Fitting a nanobody to a helical face of BolA

A helical protein surface poses an awkward chemical problem: nonpolar groups lie among charged and polar ones, so a binder must cover the former without stranding the latter away from water. The site on the gammaproteobacterial cell division protein BolA is such a surface, mostly helix with adjoining loop and strand. All structures and binding outcomes here are computed rather than measured.

Target sequence: MMHNTKRIDLIRQKLQNALNPTLLEIADESYLHKGHIGAKSGAGHFALTITASQLNNLSKVAAHQLIYSALADMIPTEIHALKIKIQS

Starting nanobody: QVQLQESGGGLVQAGGSLRLSCTTSGFTGFIVFYSWFRQAPGEEREFVGRILLLGDRTRYADSVKGRFTISRDNAKNTFYLQMNSLKTEDTAVYYCAAWDFFGEGLYWGQGTQVTVSS

Here is the predicted structure of the unmutated complex.
Amino acid sequence: MMHNTKRIDLIRQKLQNALNPTLLEIADESYLHKGHIGAKSGAGHFALTITASQLNNLSKVAAHQLIYSALADMIPTEIHALKIKIQS
Amino acid sequence: QVQLQESGGGLVQAGGSLRLSCTTSGFTGFIVFYSWFRQAPGEEREFVGRILLLGDRTRYADSVKGRFTISRDNAKNTFYLQMNSLKTEDTAVYYCAAWDFFGEGLYWGQGTQVTVSS
């Protein structure tokens, strides 16, 4: 199982390569929800805030599709939940 | 309300084939992908494969590549797992799952038992 800091690095790399964002913030929300004993029960929960020119002219659905396509190799094995905020 | 229901599980001899089906209902948004997982007794649920609906792009666990194929029939709101060259280690409860595009995570079916006998 990949550690969450390594997952964040990989998410960043994939989104940078696919979308070249001007803003990219990735938060690990797994830690906020995991129980004291159940470390892996909260694994893979991330919140993403992104600004990229390619997303500005797209419908909300199309923009989400591009983000999911960039992260496809990590879903669902490494990313179990993903909140996405697209900032213009 | 989102619902998924597996069918097609059963007992099959090693080397045989089986096709699982998953019928979906209640999705009002956009589905990003469909997926299959499996769980053997005493083990964690394991990824089997997924199909992204945009472009029908598939990905499989290494343990099933070349033997299992995911497909879908949009007219029937159904997707499938074709399992060929089955091995005893494929014995598990198989779950279908779907992910909606707002990132709420996976919606799960109830599971169907597949038992591969030697």

Initially, the binder's CDR1 loop lays Phe30, Val32 and Phe33 along the target from Val61 to Pro76. CDR2 supplies arginines near target Ser69, Ala72 and Asp73, while CDR3 reaches target Lys60, His64, Tyr68 and the nearby strand. Each mutant is made from the best design so far, the incumbent, and its substitutions are kept only if it does better.

In the R57G and L106A mutant, the predicted bond with the target is weaker than in the incumbent. Binder Arg57 had hydrogen-bonded to target Ser69, while Leu106 in CDR3 only grazed target Pro76. Glycine cannot replace that side-chain bond, but the mutant has no reliable pose, so the cause is uncertain.

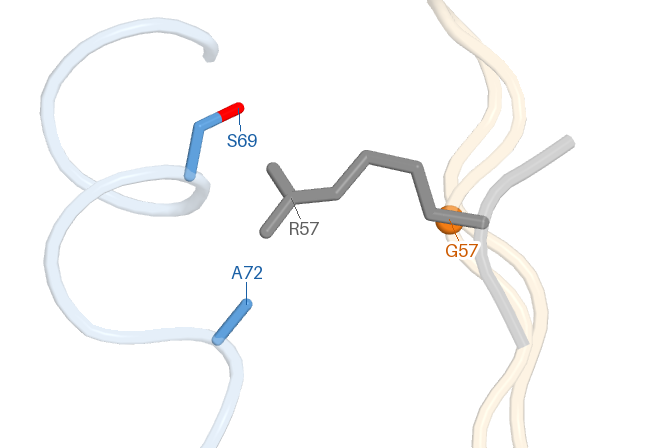
R57G beside target Ser69 and Ala72, with the old side chain gray, the new residue orange and target residues blue. Here and below, any dashes link polar atoms that lie close in one sampled model; the text counts only contacts that most of the models share.

Bearing F33P and L52F, the binder is predicted to bind less strongly. Its Phe33 had rested on target Ile75 and Pro76, and its Leu52 had brushed target Ala72. No convincing complex emerges. Proline may remove useful packing or bend CDR1, though the added bulk in CDR2 could also be responsible.

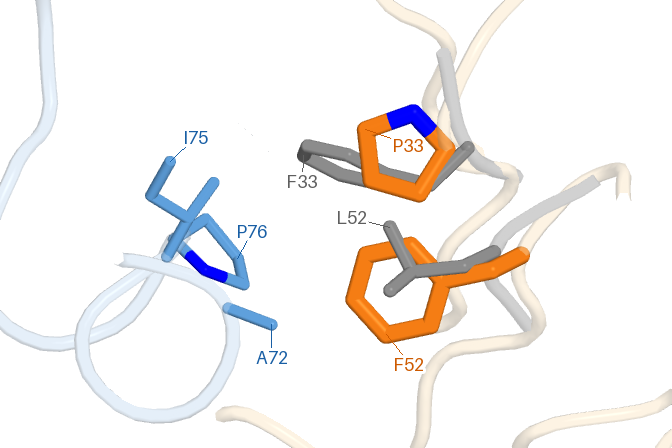
F33P and L52F laid onto the earlier pose, with target Ala72, Ile75 and Pro76.

With W99V and D100Y, the computed affinity is lower than the incumbent's. In CDR3, Trp99 had hydrogen-bonded to target Tyr68 and spread over Ile75 and Ile79 through Leu82, whereas binder Asp100 scarcely met the target. Valine could not span that patch, although the mutant cannot be placed well enough to confirm this explanation.

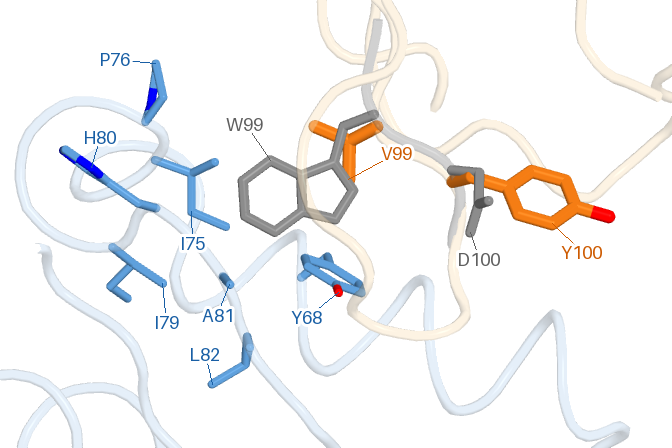
W99V and D100Y, with target Tyr68, Ile75, Pro76 and Ile79 through Leu82.

With R50Y and W99I in place, the binder underperforms the incumbent in the prediction. The same tryptophan goes, along with CDR2's Arg50, which had bonded to the backbone of target Ala72 and leaned on Pro76. Either loss could matter, and the new pose is too uncertain to interpret.

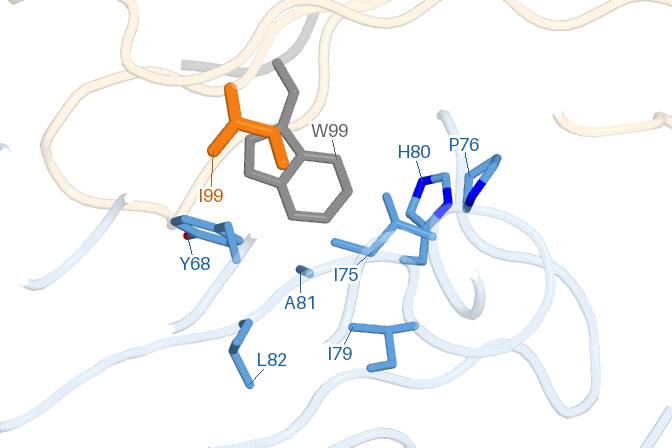
W99I, with target Tyr68, Ile75, Pro76 and Ile79 through Leu82.

Swapped into the incumbent, R57T and R59N impair modelled binding. These CDR2 arginines had reached target Ser69 and Asp73, respectively. Shorter, neutral side chains may lack the reach and the attraction to aspartate, but no dependable pose is available to check.

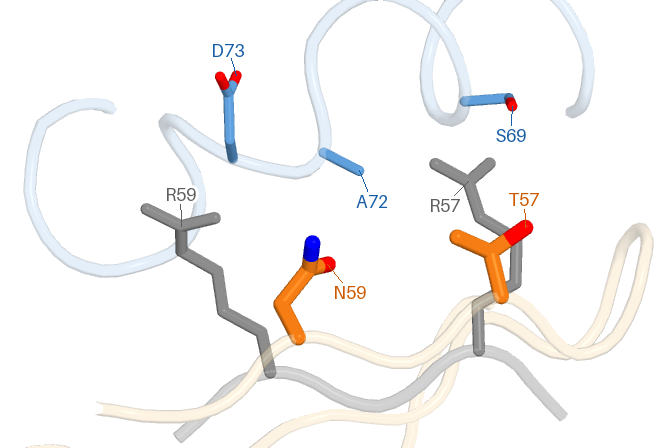
R57T and R59N, with target Ser69, Ala72 and Asp73.

In the F33Y and F102Q mutant, predicted binding is about as strong as in the incumbent. Binder Tyr33 still covers target Ile75 and Pro76, as expected of a similar ring. Gln102 in CDR3 gives up phenylalanine's contact with target Lys60, and binder Trp99 loses its hydrogen bond. New CDR2 contacts with target Ser69 and Ala72 may compensate.

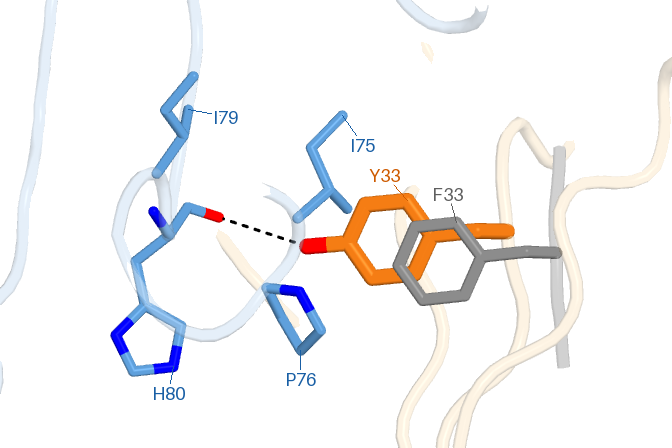
F33Y, with target Ile75, Pro76, Ile79 and His80.

Bearing I31L, the binder has essentially unchanged predicted strength. Neither isomer makes lasting contact from this CDR1 position, which probably explains the tolerance. Binder Glu104 gains packing on target Lys83 without evident benefit.

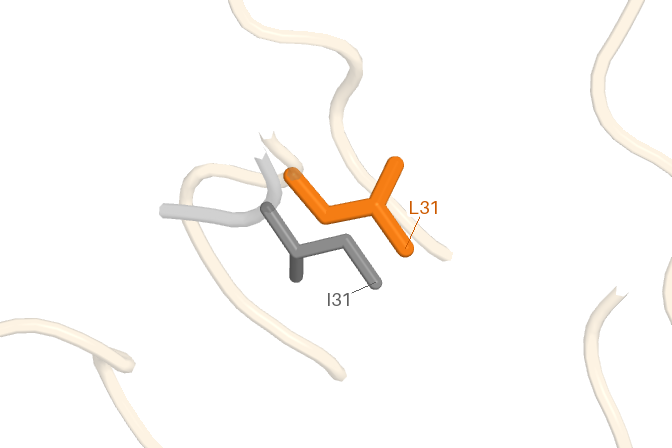
I31L, with no target residue close enough to be drawn.

The F101V mutant's computed affinity is higher, and it becomes the incumbent. Binder Phe101 had packed against target Val61 and His64, with a backbone hydrogen bond to Tyr68; valine keeps only the His64 contact. However, binder Phe102 now reaches target Val61, and binder Glu104 pairs backbone to backbone with target Leu82 and touches Lys83. The smaller side chain seems to let its CDR3 neighbours settle better.

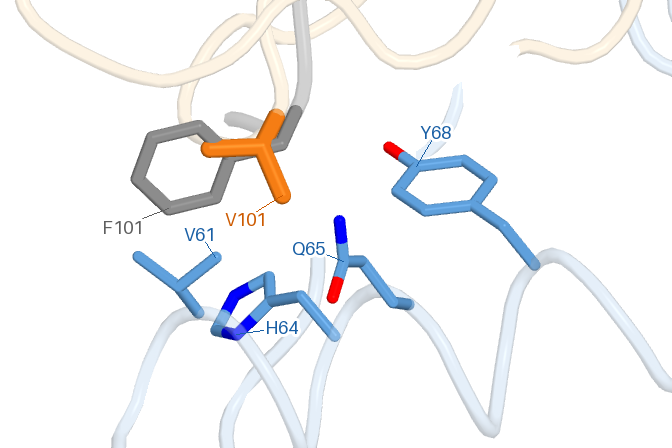
F101V, with target Val61, His64, Gln65 and Tyr68.

With V101Y and E104L in place, the binder roughly matches the incumbent in the prediction. Tyrosine adds target Lys60 to valine's His64 contact, while binder Phe102 loses its hold on both and on Val61. Leucine only skims the strand, and the backbone bond to target Leu82 passes from binder Glu104 to Gly103. Contacts appear to be traded evenly.

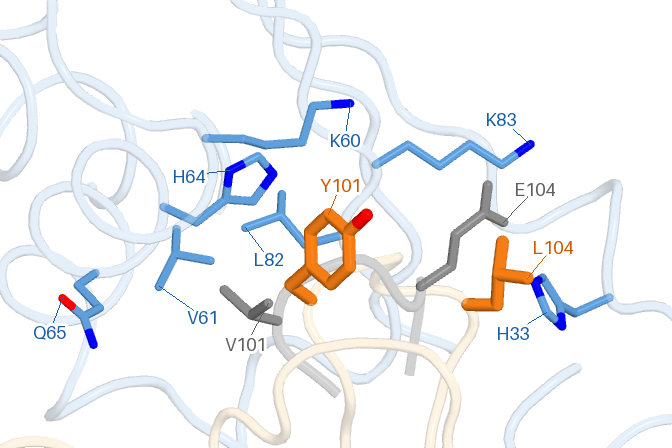
V101Y and E104L, with target Lys60, Val61, His64, Leu82 and Lys83.

Introduced into the incumbent, F102L impairs predicted binding. Leucine meets target Lys60, Val61 and His64 just as phenylalanine does, so the contacts alone do not explain the loss. Perhaps a flat ring covers this stretch of helix more closely than a branched chain.

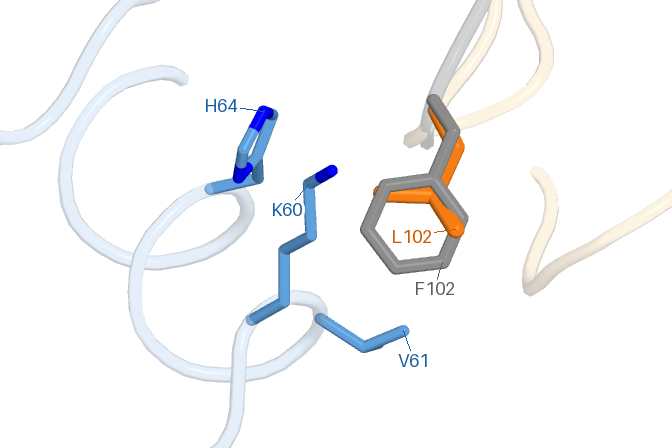
F102L, with target Lys60, Val61 and His64.

In the G55N and F102L mutant, the modelled bond is weaker than in the incumbent. Binder position 55 has no persistent contact before or after. Binder Leu102 now retains only target Lys60, and binder Arg57 loses its bond to target Ser69. Since F102L is unfavorable alone, the asparagine need not be to blame.

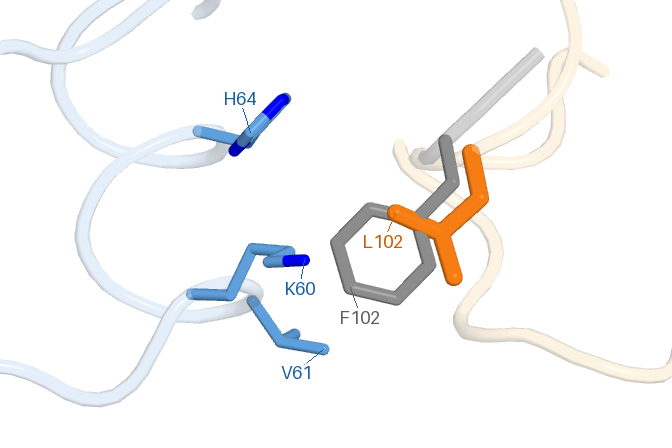
F102L beside target Lys60, Val61 and His64.

Bearing F30L and R59S, the binder is expected to bind less strongly. Leucine preserves the CDR1 contact with target Val61. In the incumbent, binder Arg59 hydrogen-bonds to target Thr77 and the Asp73 backbone, whereas serine holds on to nothing. Lost reach is the likelier cause, though it is not isolated.

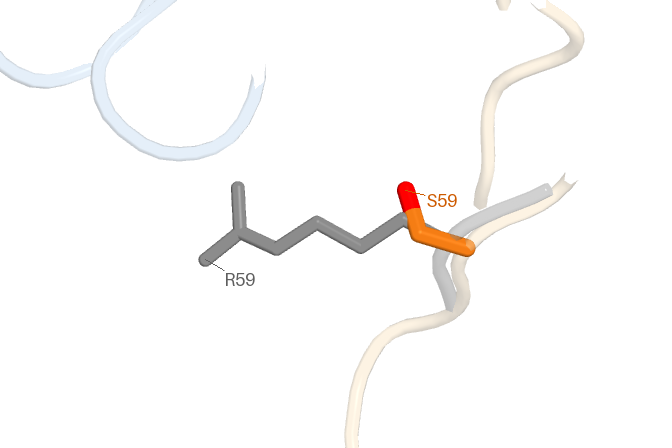
R59S, with the old binder laid onto the new pose and no target residue close enough to be drawn.

With V32A and W99M, the computed affinity is higher, and both enter the incumbent. Alanine and methionine each stay against target Tyr68, but tryptophan's hydrogen bond and wider packing disappear. The backbone of binder Ile31 now bonds to target Gln65, and binder Phe33 and Arg50 close onto target Ala72, while binder Phe33 and Phe47 release target Pro76. Together, the smaller residues may allow a closer seat on the helix. Methionine is more flexible than the valine and isoleucine tried here, but those came with different partners.

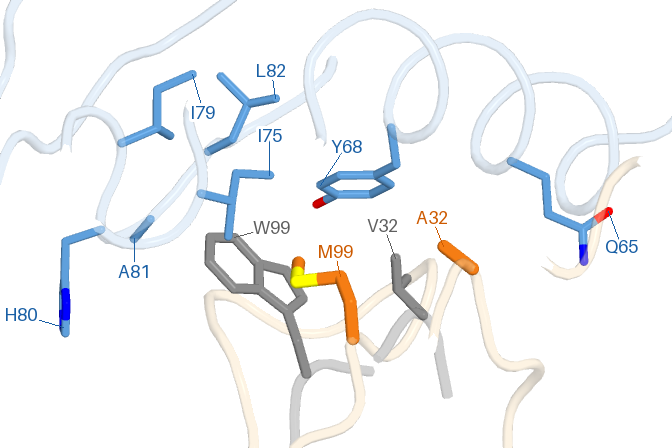
V32A and W99M, with target Gln65, Tyr68, Ile75 and Ile79 through Leu82.

With I31Q and V101Y in place, the binder falls far below the incumbent in the prediction. Binder position 31 loses its backbone bond to target Gln65. Tyrosine touches target His64, Gln65 and Tyr68 where valine met only Gln65, yet the pose shifts, undoing the packing on target Ala72 and a salt bridge from binder Arg50 to target Asp73. Local gains apparently come at the expense of the overall fit.

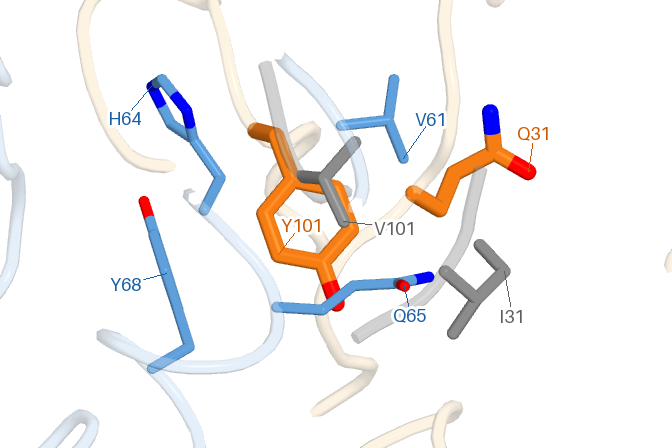
I31Q and V101Y, with target Val61, His64, Gln65 and Tyr68.

Swapped into the incumbent, F33W weakens modelled binding. Phenylalanine had covered target Ala72 and Ile75; tryptophan covers Ile75 and Pro76. The binder moves, regaining framework contact through its Phe47 but losing its Ile31 backbone bond and Arg50 salt bridge. The larger ring probably does not fit the incumbent's seating.

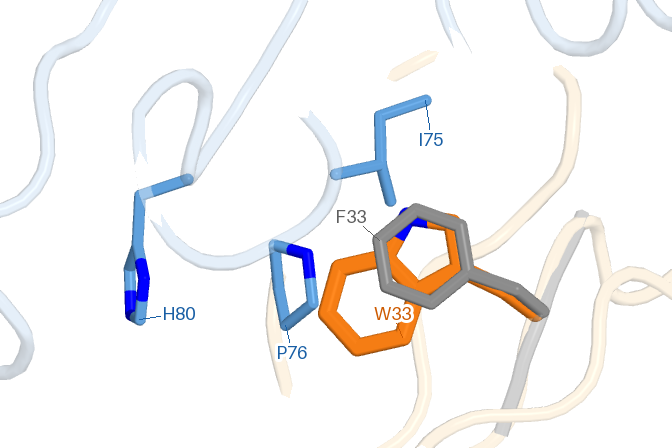
F33W, with the old binder laid onto the new pose, beside target Ile75, Pro76 and His80.

In the F102L and G105K mutant, the predicted bond is far weaker than in the incumbent. Leucine keeps phenylalanine's partners, and lysine merely grazes target Ala81 where glycine grazed His80. Again the binder's Ile31 bond and Arg50 salt bridge vanish, suggesting that these CDR3 changes disturb the other loops.

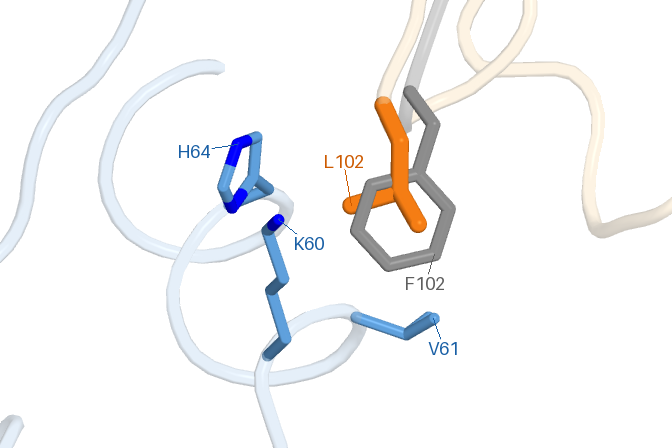
F102L, shown with target Lys60, Val61 and His64.

Bearing L54I, the binder binds with about the same predicted strength. This CDR2 residue keeps target Leu66 and adds Gln65. Rebranching a side chain of equal size presumably buries little extra surface.

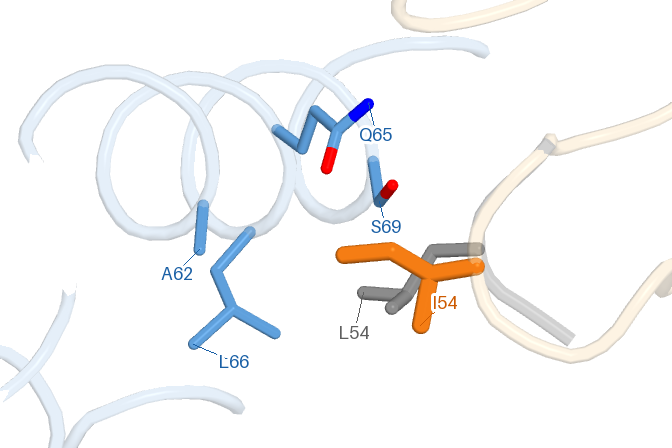
L54I, with target Ala62, Gln65, Leu66 and Ser69.

The L52I mutant's computed affinity is about the same as the incumbent's. Isoleucine extends this CDR2 position's contact from target Ser69 to include Ala72. Hydrogen bonds appear to target Ala72 and His64, but binder Ile31 loses its own, so the changes may cancel.

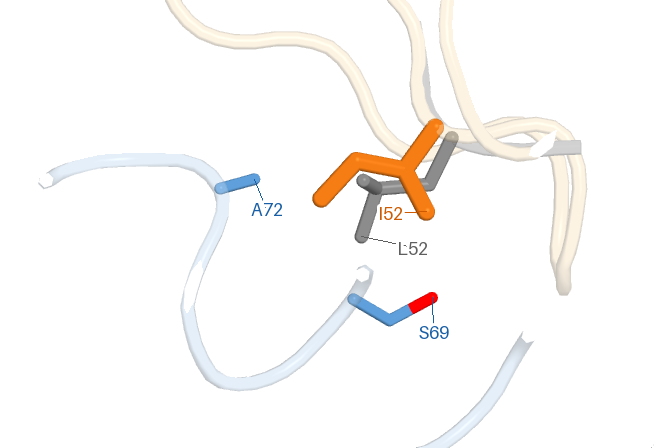
L52I, with target Ser69 and Ala72.

With F30S and L54F in place, the binder outperforms the incumbent in the prediction, and both are kept. Serine still touches target Val61. Where binder Leu54 met only target Leu66, phenylalanine spans Leu58, Ala62, Gln65 and Leu66. A broad ring on this largely nonpolar patch plausibly explains the gain, although neither substitution is tested alone.

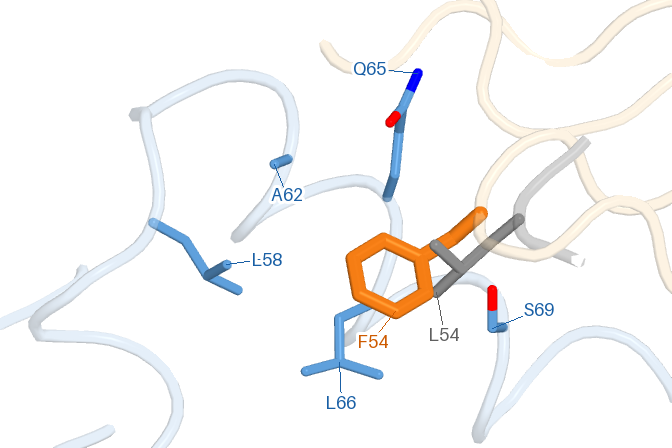
L54F, with target Leu58, Ala62, Gln65, Leu66 and Ser69.

The best design overall carries F30S, V32A, L54F, W99M and F101V. It is predicted to bind far better than the starting nanobody, with a confidently modelled interface.

Final sequence: QVQLQESGGGLVQAGGSLRLSCTTSGFTGSIAFYSWFRQAPGEEREFVGRILLFGDRTRYADSVKGRFTISRDNAKNTFYLQMNSLKTEDTAVYYCAAMDVFGEGLYWGQGTQVTVSS

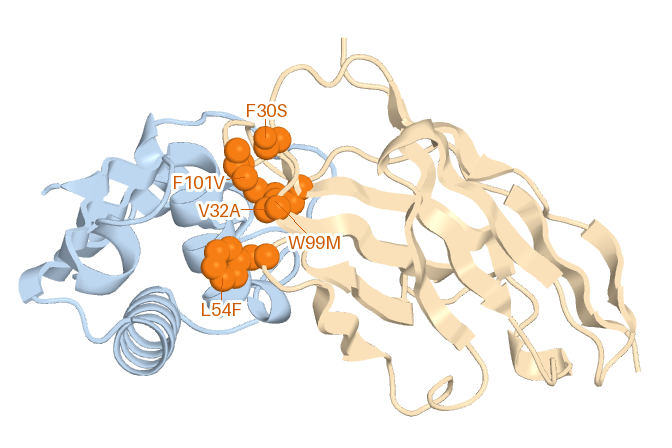
The final complex, with the target pale blue, the binder pale orange and side chains that differ from the start as orange spheres.

The predictions favor a binder that covers BolA's helical face with well-placed rings and keeps the residues between them modest in size. That means phenylalanine at binder position 102 against target Lys60, Val61 and His64, at 33 against target Ala72 and Ile75, and, alongside binder Ser30, at 54 against the patch around target Leu66. Valine suits binder position 101, and binder Ala32 and Met99 together suit target Tyr68. Polar anchoring comes from binder Arg50 and Arg59, which form salt bridges with target Asp73, and from the backbone of binder Ile31, which bonds to target Gln65.

In the binder, the predictions discourage leucine at 102, tryptophan at 33 and, on the evidence of paired substitutions only, replacing the CDR2 arginines. They also warn against bulk that adds local contacts but pulls the binder away from target Gln65, Ala72 and Asp73.